Designing a nanobody against an archaeal DUF357 protein

The helical site on this archaeal DUF357 domain-containing protein mixes charged side chains, many of them acidic, with small nonpolar patches. A binder has to cover the patches without burying charges that then lack a partner.

The target sequence is: MDPEQSKDAVKDFLRRCIAYADETIARKTESGDDSEGLAKWIAYRDYTVYALNEVENGELNHWFD

The starting nanobody (VHH) is: QWQLVESGGGLVQAGGSLRLSCTASGFTVSNSLMGWYRQTAGNEREWVAFIFIDGTTRYADSVEGRFTISRDNAKNTVYLQMNSLKPEDTAVYYCAAPRYDPYTDEYRTYWGQGTPVTVSS

A model of the two together, with the target as the first chain:
Amino acid sequence: MDPEQSKDAVKDFLRRCIAYADETIARKTESGDDSEGLAKWIAYRDYTVYALNEVENGELNHWFD
Amino acid sequence: QWQLVESGGGLVQAGGSLRLSCTASGFTVSNSLMGWYRQTAGNEREWVAFIFIDGTTRYADSVEGRFTISRDNAKNTVYLQMNSLKPEDTAVYYCAAPRYDPYTDEYRTYWGQGTPVTVSS
Repeated sequence: MDPEQSKDAVKDFLRRCIAYADETIARKTESGDDSEGLAKWIAYRDYTVYALNEVENGELNHWFD
Repeated sequence: QWQLVESGGGLVQAGGSLRLSCTASGFTVSNSLMGWYRQTAGNEREWVAFIFIDGTTRYADSVEGRFTISRDNAKNTVYLQMNSLKPEDTAVYYCAAPRYDPYTDEYRTYWGQGTPVTVSS
């Protein structure tokens, strides 16, 4: 298994998750949705961005060995 | 320290155009959900636009077709191009990034100081 291909696949997945969260946050903002549900999606988005950054900067490279 | 700085506001006649800029420091706009809001005196801030991580955009109904949000990742800057301006677009415009801080376990939106836009009839 090629570690760079596995790393690229994880990055792609994380980016798609973030895009889904963006869409959900936008819909909730448009409708004036409950701040608690909105807060959970923002937290999920930001944790996912944190994970993407860790993969991109090499902090998690040992996961792909 | 995370900061957002807006610029480009001013006085313009109805039917005119302005471009607002928002430069971020301390975080990267390309992986952030960036947005624009506006506020008139005595009212709540009203959402105007978002730009998503994949570049997809969403707009409030009142501005769709007239306003365009975009970003320049190399300059870490988000723009709001406002065309066909109407007096009801008069407001202070804010750049925003909704964020969750895992260290403090708090949700918060980061706001700039705002850039005022006045559209005269």

Every structure and outcome here comes from computation, and none from measurement. Numbering is sequential along each chain and follows no antibody scheme. Target residues are marked as such, and all others belong to the binder, whose variable loops are CDR1, CDR2 and CDR3. Each trial edits the working design, meaning the best so far, and is compared with it.

1. In CDR2, F52 rests on target D22, E23 and A26, and R58 forms salt bridges with target E23 and E30, while P102 in CDR3 has no steady contact. What does F52Y/R58N/P102D do to affinity? It is predicted to reduce it sharply, and no reliable pose emerges. Removing a positive charge beside two acids is a plausible cause, but the three edits are not separated.

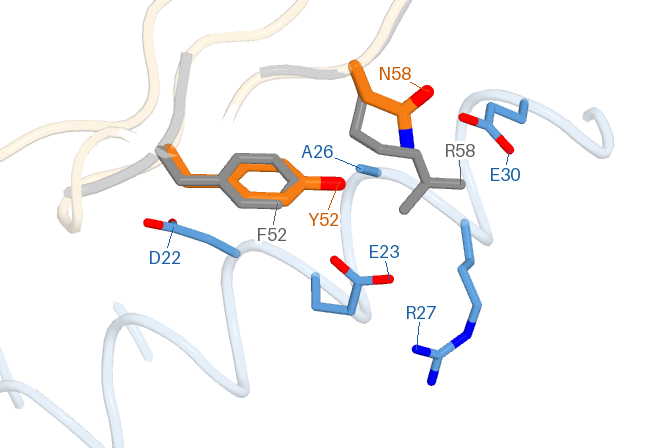
F52Y/R58N is overlaid on the earlier pose near target D22, E23 and E30, with old side chains gray, new ones orange and target residues blue. Each close-up shows one of several predicted models, with close polar atoms joined by dashes; the text follows the consensus of the predictions, so the two can differ.

2. S32 in CDR1 only grazes target R45. Would swapping the working design for the S32Q variant improve the binder? No, the prediction is a setback, with an uncertain pose. So faint an original contact does not explain the loss.

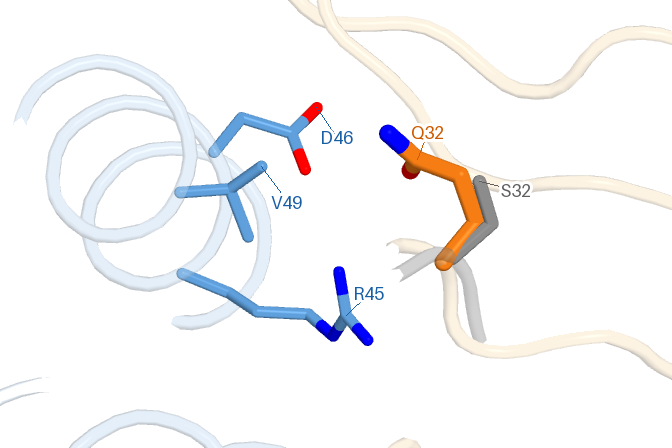
S32Q is overlaid on the earlier pose near target R45, D46 and V49.

3. R99 in CDR3 makes a salt bridge with target D46. With R99Q, does the binder become less sticky? Yes, it is expected to be less sticky, and it cannot be placed with confidence. Glutamine can form hydrogen bonds but carries no charge, so the lost ion pair may be responsible.

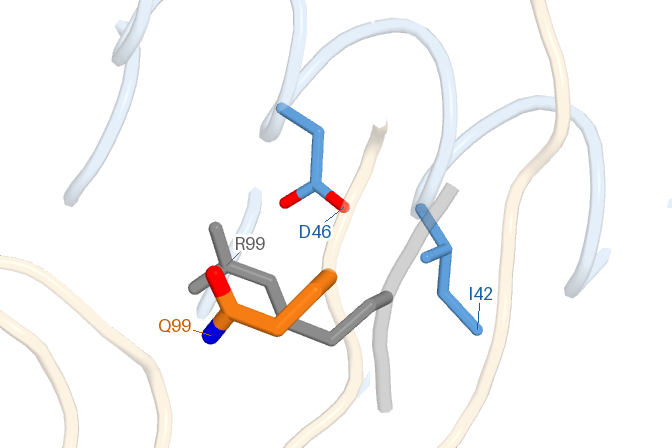
R99Q is overlaid on the earlier pose beside target I42 and D46.

4. F52 lies against target D22, E23 and A26. Is F52W positive, negative or null for affinity? Strongly negative, by the prediction, with no dependable pose. Tryptophan keeps the aromatic character, but its double ring may be too large to sit this close to the helix.

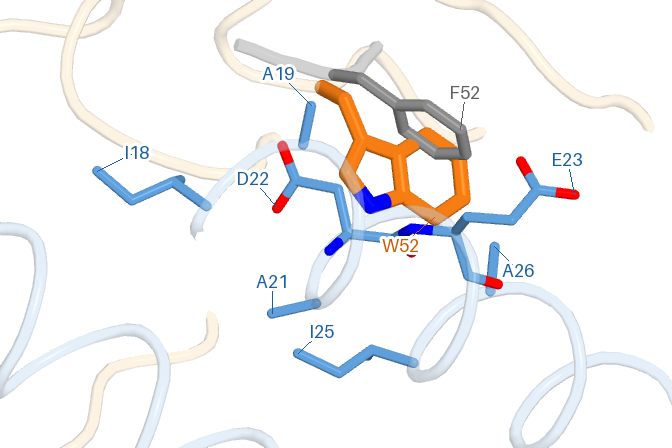
F52W is overlaid on the earlier pose among target D22, E23, I25 and A26.

5. L33 in CDR1 touches target D22, I25 and R45. In CDR3, P98 meets target I42, and Y100 covers target I42 and A43 while making a backbone hydrogen bond with target D46. What does L33Y/P98Y/Y100V do to affinity? Predicted affinity falls steeply, and the pose is unresolved. Two new rings could crowd the interface while valine leaves a gap, though no single edit can be blamed.

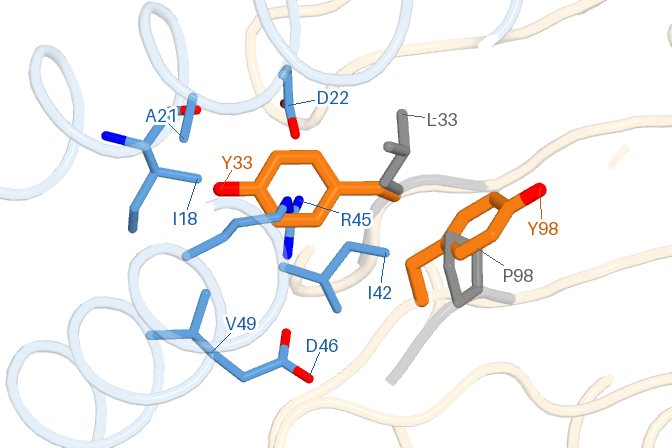
L33Y/P98Y is overlaid on the earlier pose near target D22, I42, R45 and D46.

6. I53 in CDR2 sits on target I18 and A19 and has a backbone hydrogen bond with target D22. Would the I53V variant be an improvement? No, it is a computed setback, with no firm placement. Valine is one carbon smaller and probably covers this nonpolar patch less fully.

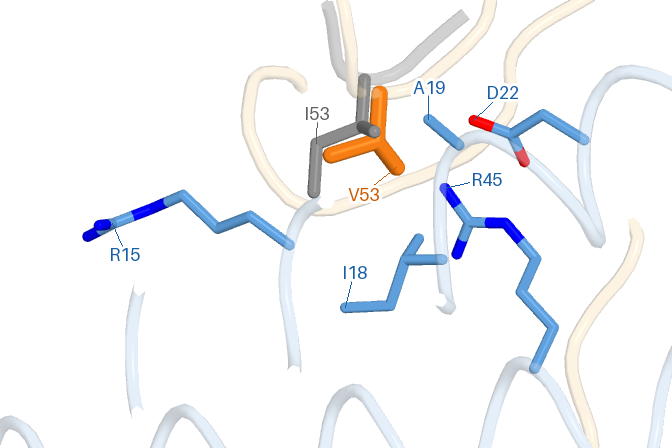
I53V is overlaid on the earlier pose near target I18, A19 and D22.

7. N31 in CDR1 touches target V49 and makes a backbone hydrogen bond with target R45. With N31F, does the binder become less sticky? No, it is predicted to become much stickier, and this variant becomes the working design. F31 keeps both contacts, and a phenyl ring likely suits the nonpolar valine better than an amide does, although the unchanged partners hardly account for so large a gain. It comes despite framework D61 now lying near the like charge of target E30.

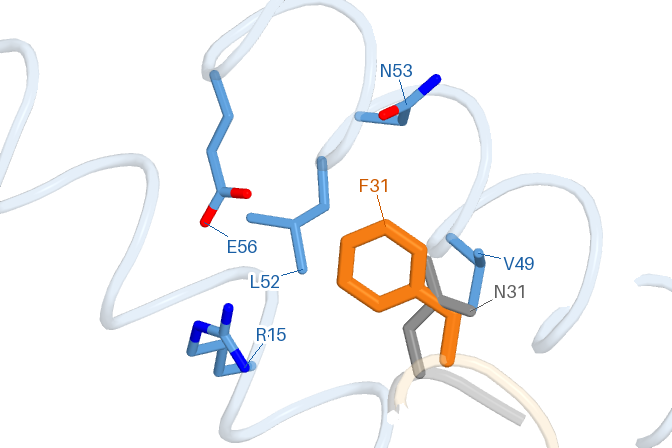
N31F is shown with target V49, L52 and N53.

8. I53 still meets target I18, A19 and D22, whereas D101 and R108 in CDR3 make no lasting contact. Is I53V/D101N/R108E positive, negative or null for affinity? The prediction is strongly negative, without a trustworthy pose. I53V is unfavorable alone in trial 6, and the two charge changes might also disturb the loop.

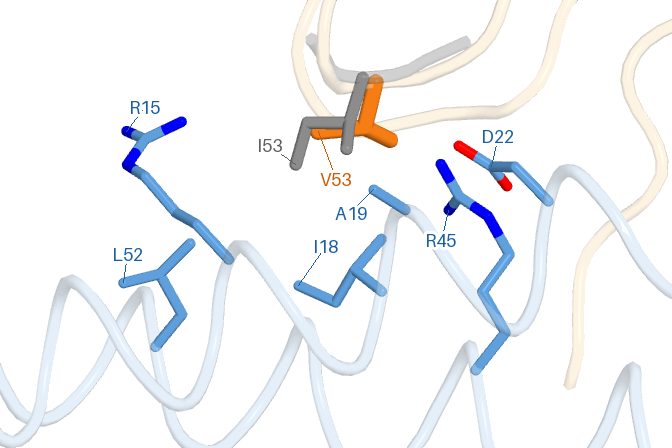
I53V is overlaid on the earlier pose with target I18, A19, D22 and L52.

9. F50 in CDR2 rests on target A26 and T29, and R58 pairs with target E23 and E30 while touching target A26. Y107 in CDR3 hydrogen-bonds to target D34 and lies against target L38, A39 and I42. What does F50R/R58H/Y107L do to affinity? It greatly reduces modelled affinity and leaves no clear pose. Two aromatic contacts and the arginine at 58 go together, and any of these losses could matter.

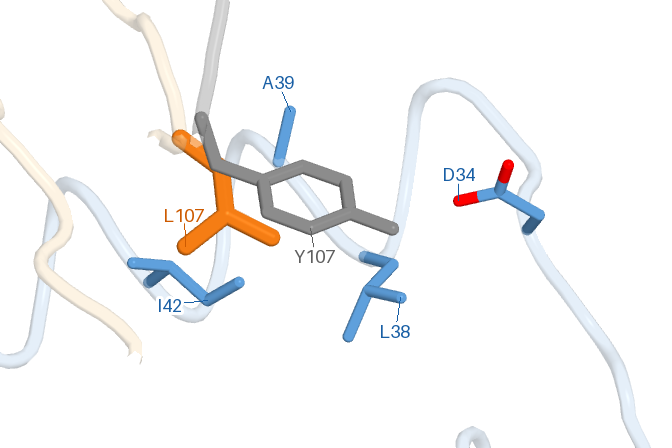
Y107L is overlaid on the earlier pose near target D34, L38, A39 and I42.

10. L33 touches target D22, I25 and R45, R58 bridges target E23 and E30, and Y107 meets target D34, L38, A39 and I42. Would the L33Y/R58L/Y107F variant improve on the working design? No, it is a large predicted setback with a doubtful pose. Leucine cannot pair with acids, phenylalanine lacks tyrosine's hydroxyl, and a ring at 33 may be too bulky. Their separate costs are unknown.

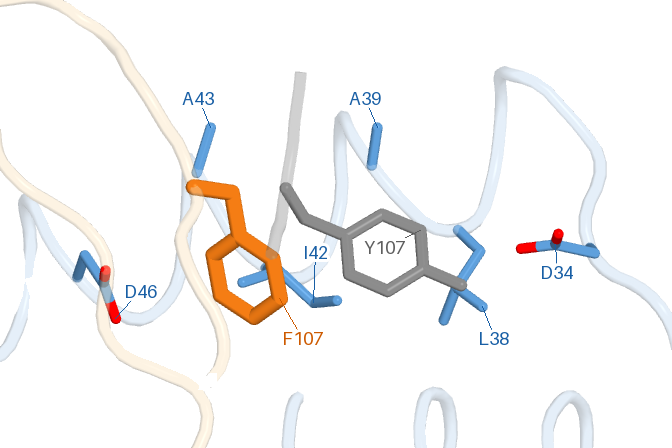
Y107F is overlaid on the earlier pose near target D34, L38, A39 and I42.

11. L33 and R58 have those same partners, while R99 now only brushes target I42 and D46. With L33Y/R58L/R99G, does the binder become less sticky? Yes, far less sticky in the prediction, and no pose is convincing. Sharing L33Y/R58L with trial 10 casts suspicion on that pair, though glycine could also loosen CDR3.

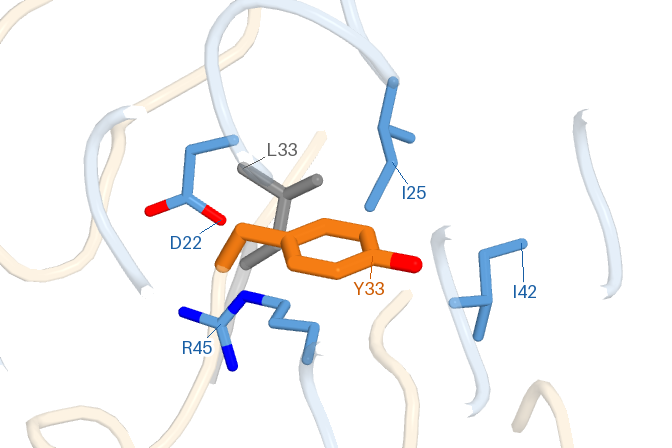
L33Y is overlaid on the earlier pose among target D22, I25, I42 and R45.

12. R58 reaches both target E23 and E30 and leans on target A26. Is R58K positive, negative or null for affinity? It is computed to be strongly negative, with no secure pose. Lysine keeps the positive charge, so charge alone seems insufficient. Arginine's longer reach and broad guanidinium group probably let it engage both acids at once.

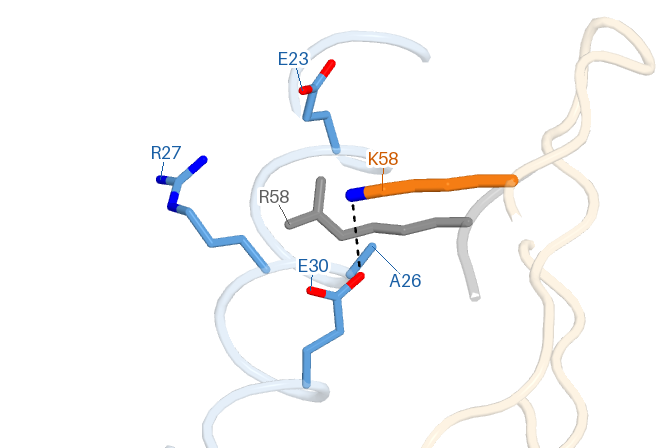
R58K is shown with target E23, A26, R27 and E30.

13. Y100 lies across target I42, A43, D46 and Y47, with a backbone hydrogen bond to target D46. What does Y100H do to affinity? It reduces it, according to the prediction. H100 keeps the hydrogen bond and the other contacts except that with target Y47. The smaller, more polar ring likely covers this surface less well.

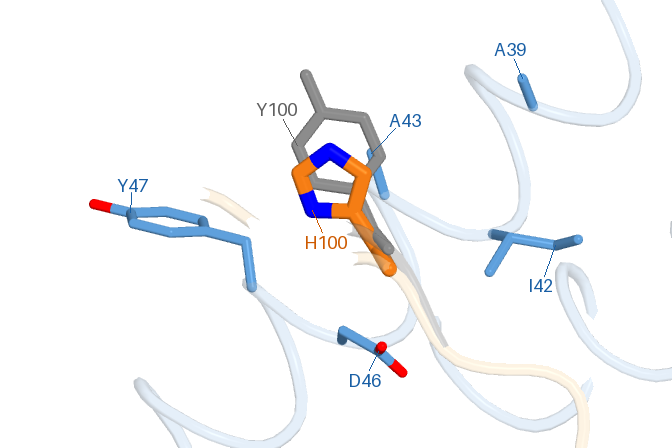
Y100H is shown with target I42, A43, D46 and Y47.

14. S32 skims target R45, and Y59 in CDR2 skims target E30. I53 rests on target I18 and A19, with its backbone hydrogen bond to target D22. Would the S32Q/I53Y/Y59E variant improve the binder? Yes, it is a predicted improvement, and all three edits join F31 in the working design. Y53 keeps the hydrogen bond and spans target I18, V49 and L52, while Q32 lightly touches target R45 and D46 and E59 has no steady partner. Elsewhere, packing is lost between L33 and target D22, Y100 and target D46, and Y107 and target L38. The ring's wider nonpolar reach is a plausible source of the gain, especially as S32Q alone is unfavorable in trial 2, but no variant isolates it.

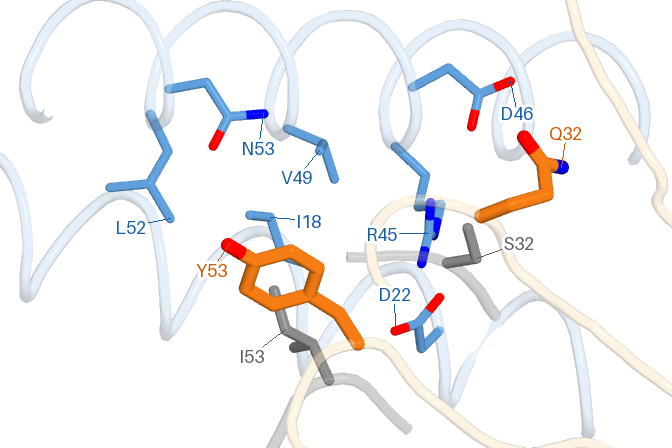
I53Y/S32Q is shown with target I18, D22, R45, V49 and L52.

15. F50 covers target A26 and T29, and F52 covers target D22, E23 and A26. R58 bridges target E23 and E30 and lies along target A26 and R27. With F50Q/F52Y/R58N, does the binder become less sticky? Yes, it is expected to be much less sticky, and its placement is unclear. Together the edits probably weaken both packing and charge pairing along one helix.

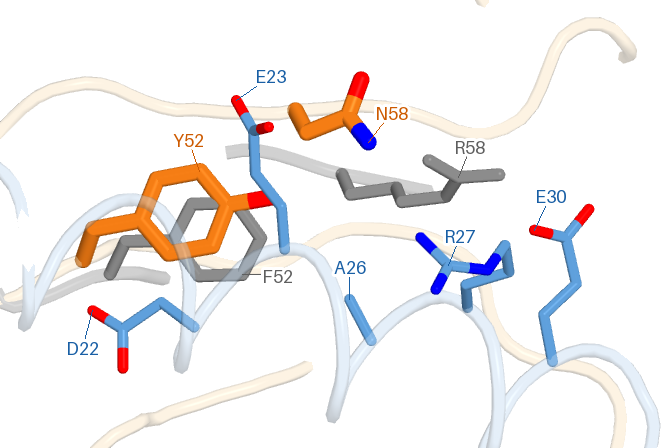
F52Y/R58N is shown with target D22, E23, A26, R27 and E30.

16. R58 holds its salt bridges with target E23 and E30. Is R58N alone positive, negative or null for affinity? Strongly negative, as modelled, with no reliable pose. Short, neutral asparagine presumably cannot replace either bridge. This edit could be enough to explain trials 1 and 15, although that does not clear the edits accompanying it.

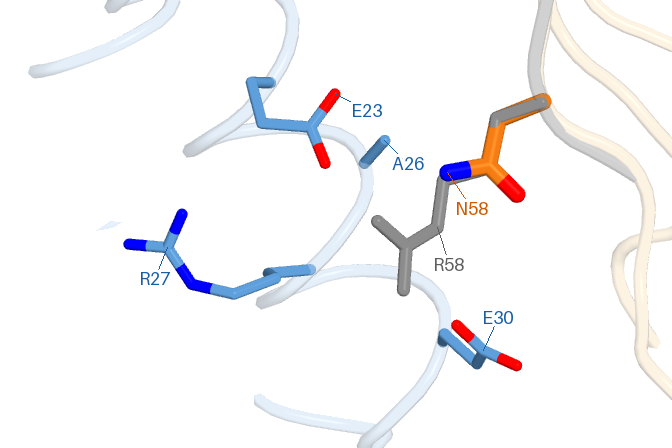
R58N is overlaid on the earlier pose near target E23, A26, R27 and E30.

17. F31 rests on target V49 and N53, and Y100 on target I42 and A43, with backbone hydrogen bonds to target R45 and D46 respectively. R58 pairs with target E23 and E30. What does F31M/R58Y/Y100D do to affinity? Predicted affinity drops heavily, and the pose is unsettled. Losing the arginine and placing aspartate near target D46 are both likely costs, while the effect of methionine cannot be told apart.

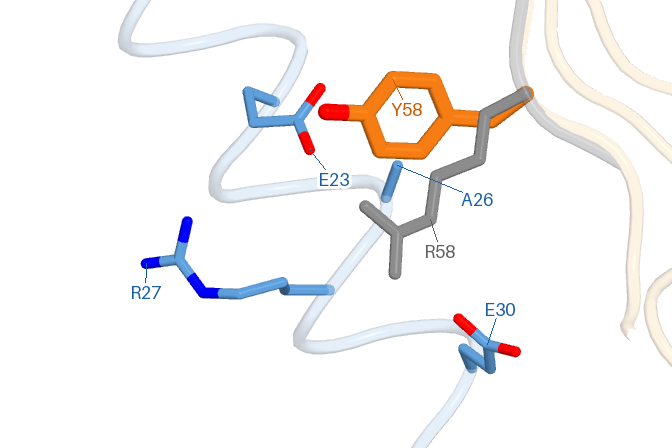
R58Y is overlaid on the earlier pose near target E23, A26, R27 and E30.

18. F31 and Y53 share target V49, with Y53 also reaching target I18 and L52, and R99 only grazes target I42 and D46. Would the F31N/Y53I/R99L variant be an improvement? No, it is a major computed setback that lacks a dependable pose. Restoring the starting residues at 31 and 53 probably uncovers part of the nonpolar patch, consistent with trials 7 and 14, but R99L may contribute.

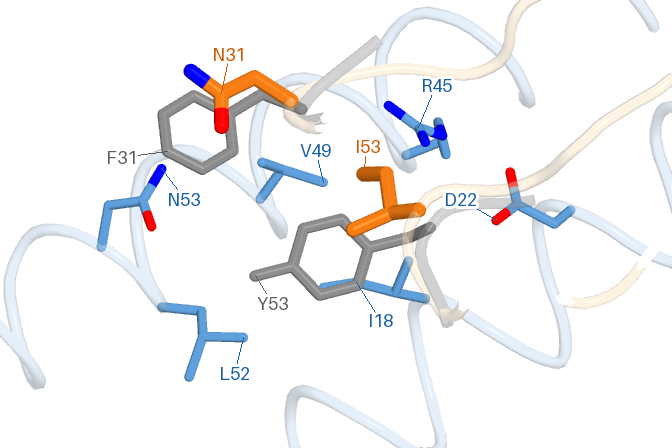
Y53I/F31N is overlaid on the earlier pose near target I18, V49, L52 and N53.

19. Q32 brushes target R45 and D46, F52 sits on target D22, E23 and A26, and R58 bridges target E23 and E30. With Q32D/F52R/R58N, does the binder become less sticky? Yes, it is predicted to be far less sticky, with no clear placement. R58N may suffice to explain this, and an arginine at 52, though near acids, does not rescue the combination.

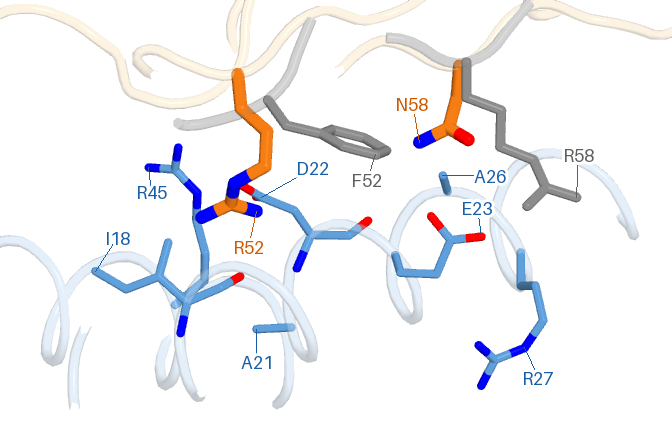
R58N/F52R is overlaid on the earlier pose near target D22, E23, A26 and R27.

The best design overall comes from trial 14 and carries N31F/S32Q/I53Y/Y59E. It is predicted to bind far better than the starting nanobody, and its interface is modelled with confidence.

Its sequence is: QWQLVESGGGLVQAGGSLRLSCTASGFTVSFQLMGWYRQTAGNEREWVAFIFYDGTTREADSVEGRFTISRDNAKNTVYLQMNSLKPEDTAVYYCAAPRYDPYTDEYRTYWGQGTPVTVSS

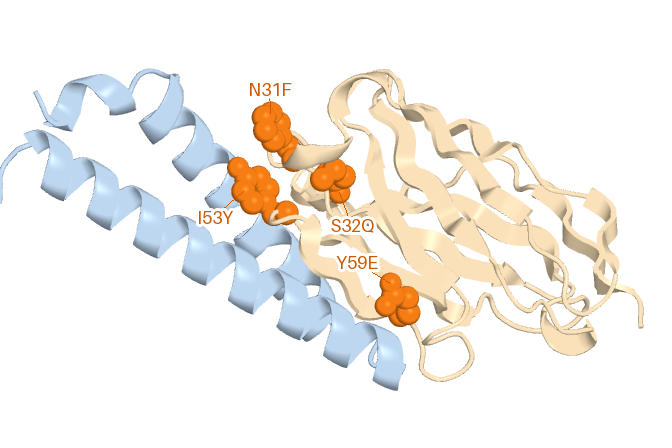
The whole final complex has the target in pale blue, the binder in pale orange and the side chains that differ from the start as orange spheres.

The predictions favor a binder that pairs with the target's acids and lays rings over its nonpolar patches. The clearest preference is arginine at 58, facing target E23 and E30, where even lysine falls far short. Phenylalanine is favored at 31, against target V49 and N53. Tyrosine at 53 extends that cover to target I18 and L52, though its support comes from combined edits. Phenylalanine is preferred to tryptophan at 52, and tyrosine to histidine at 100. L33, framework W47, F50 and Y107 complete the packing around target I25, A26, T29, A39 and I42, but none is tested alone.

The predictions disfavor replacing R58, putting a double ring at 52, and shrinking the side chain at 53 or 100. They also suggest caution with removing R99, costly on its own in the starting design, and with tyrosine at 33, which appears only in unfavorable combinations.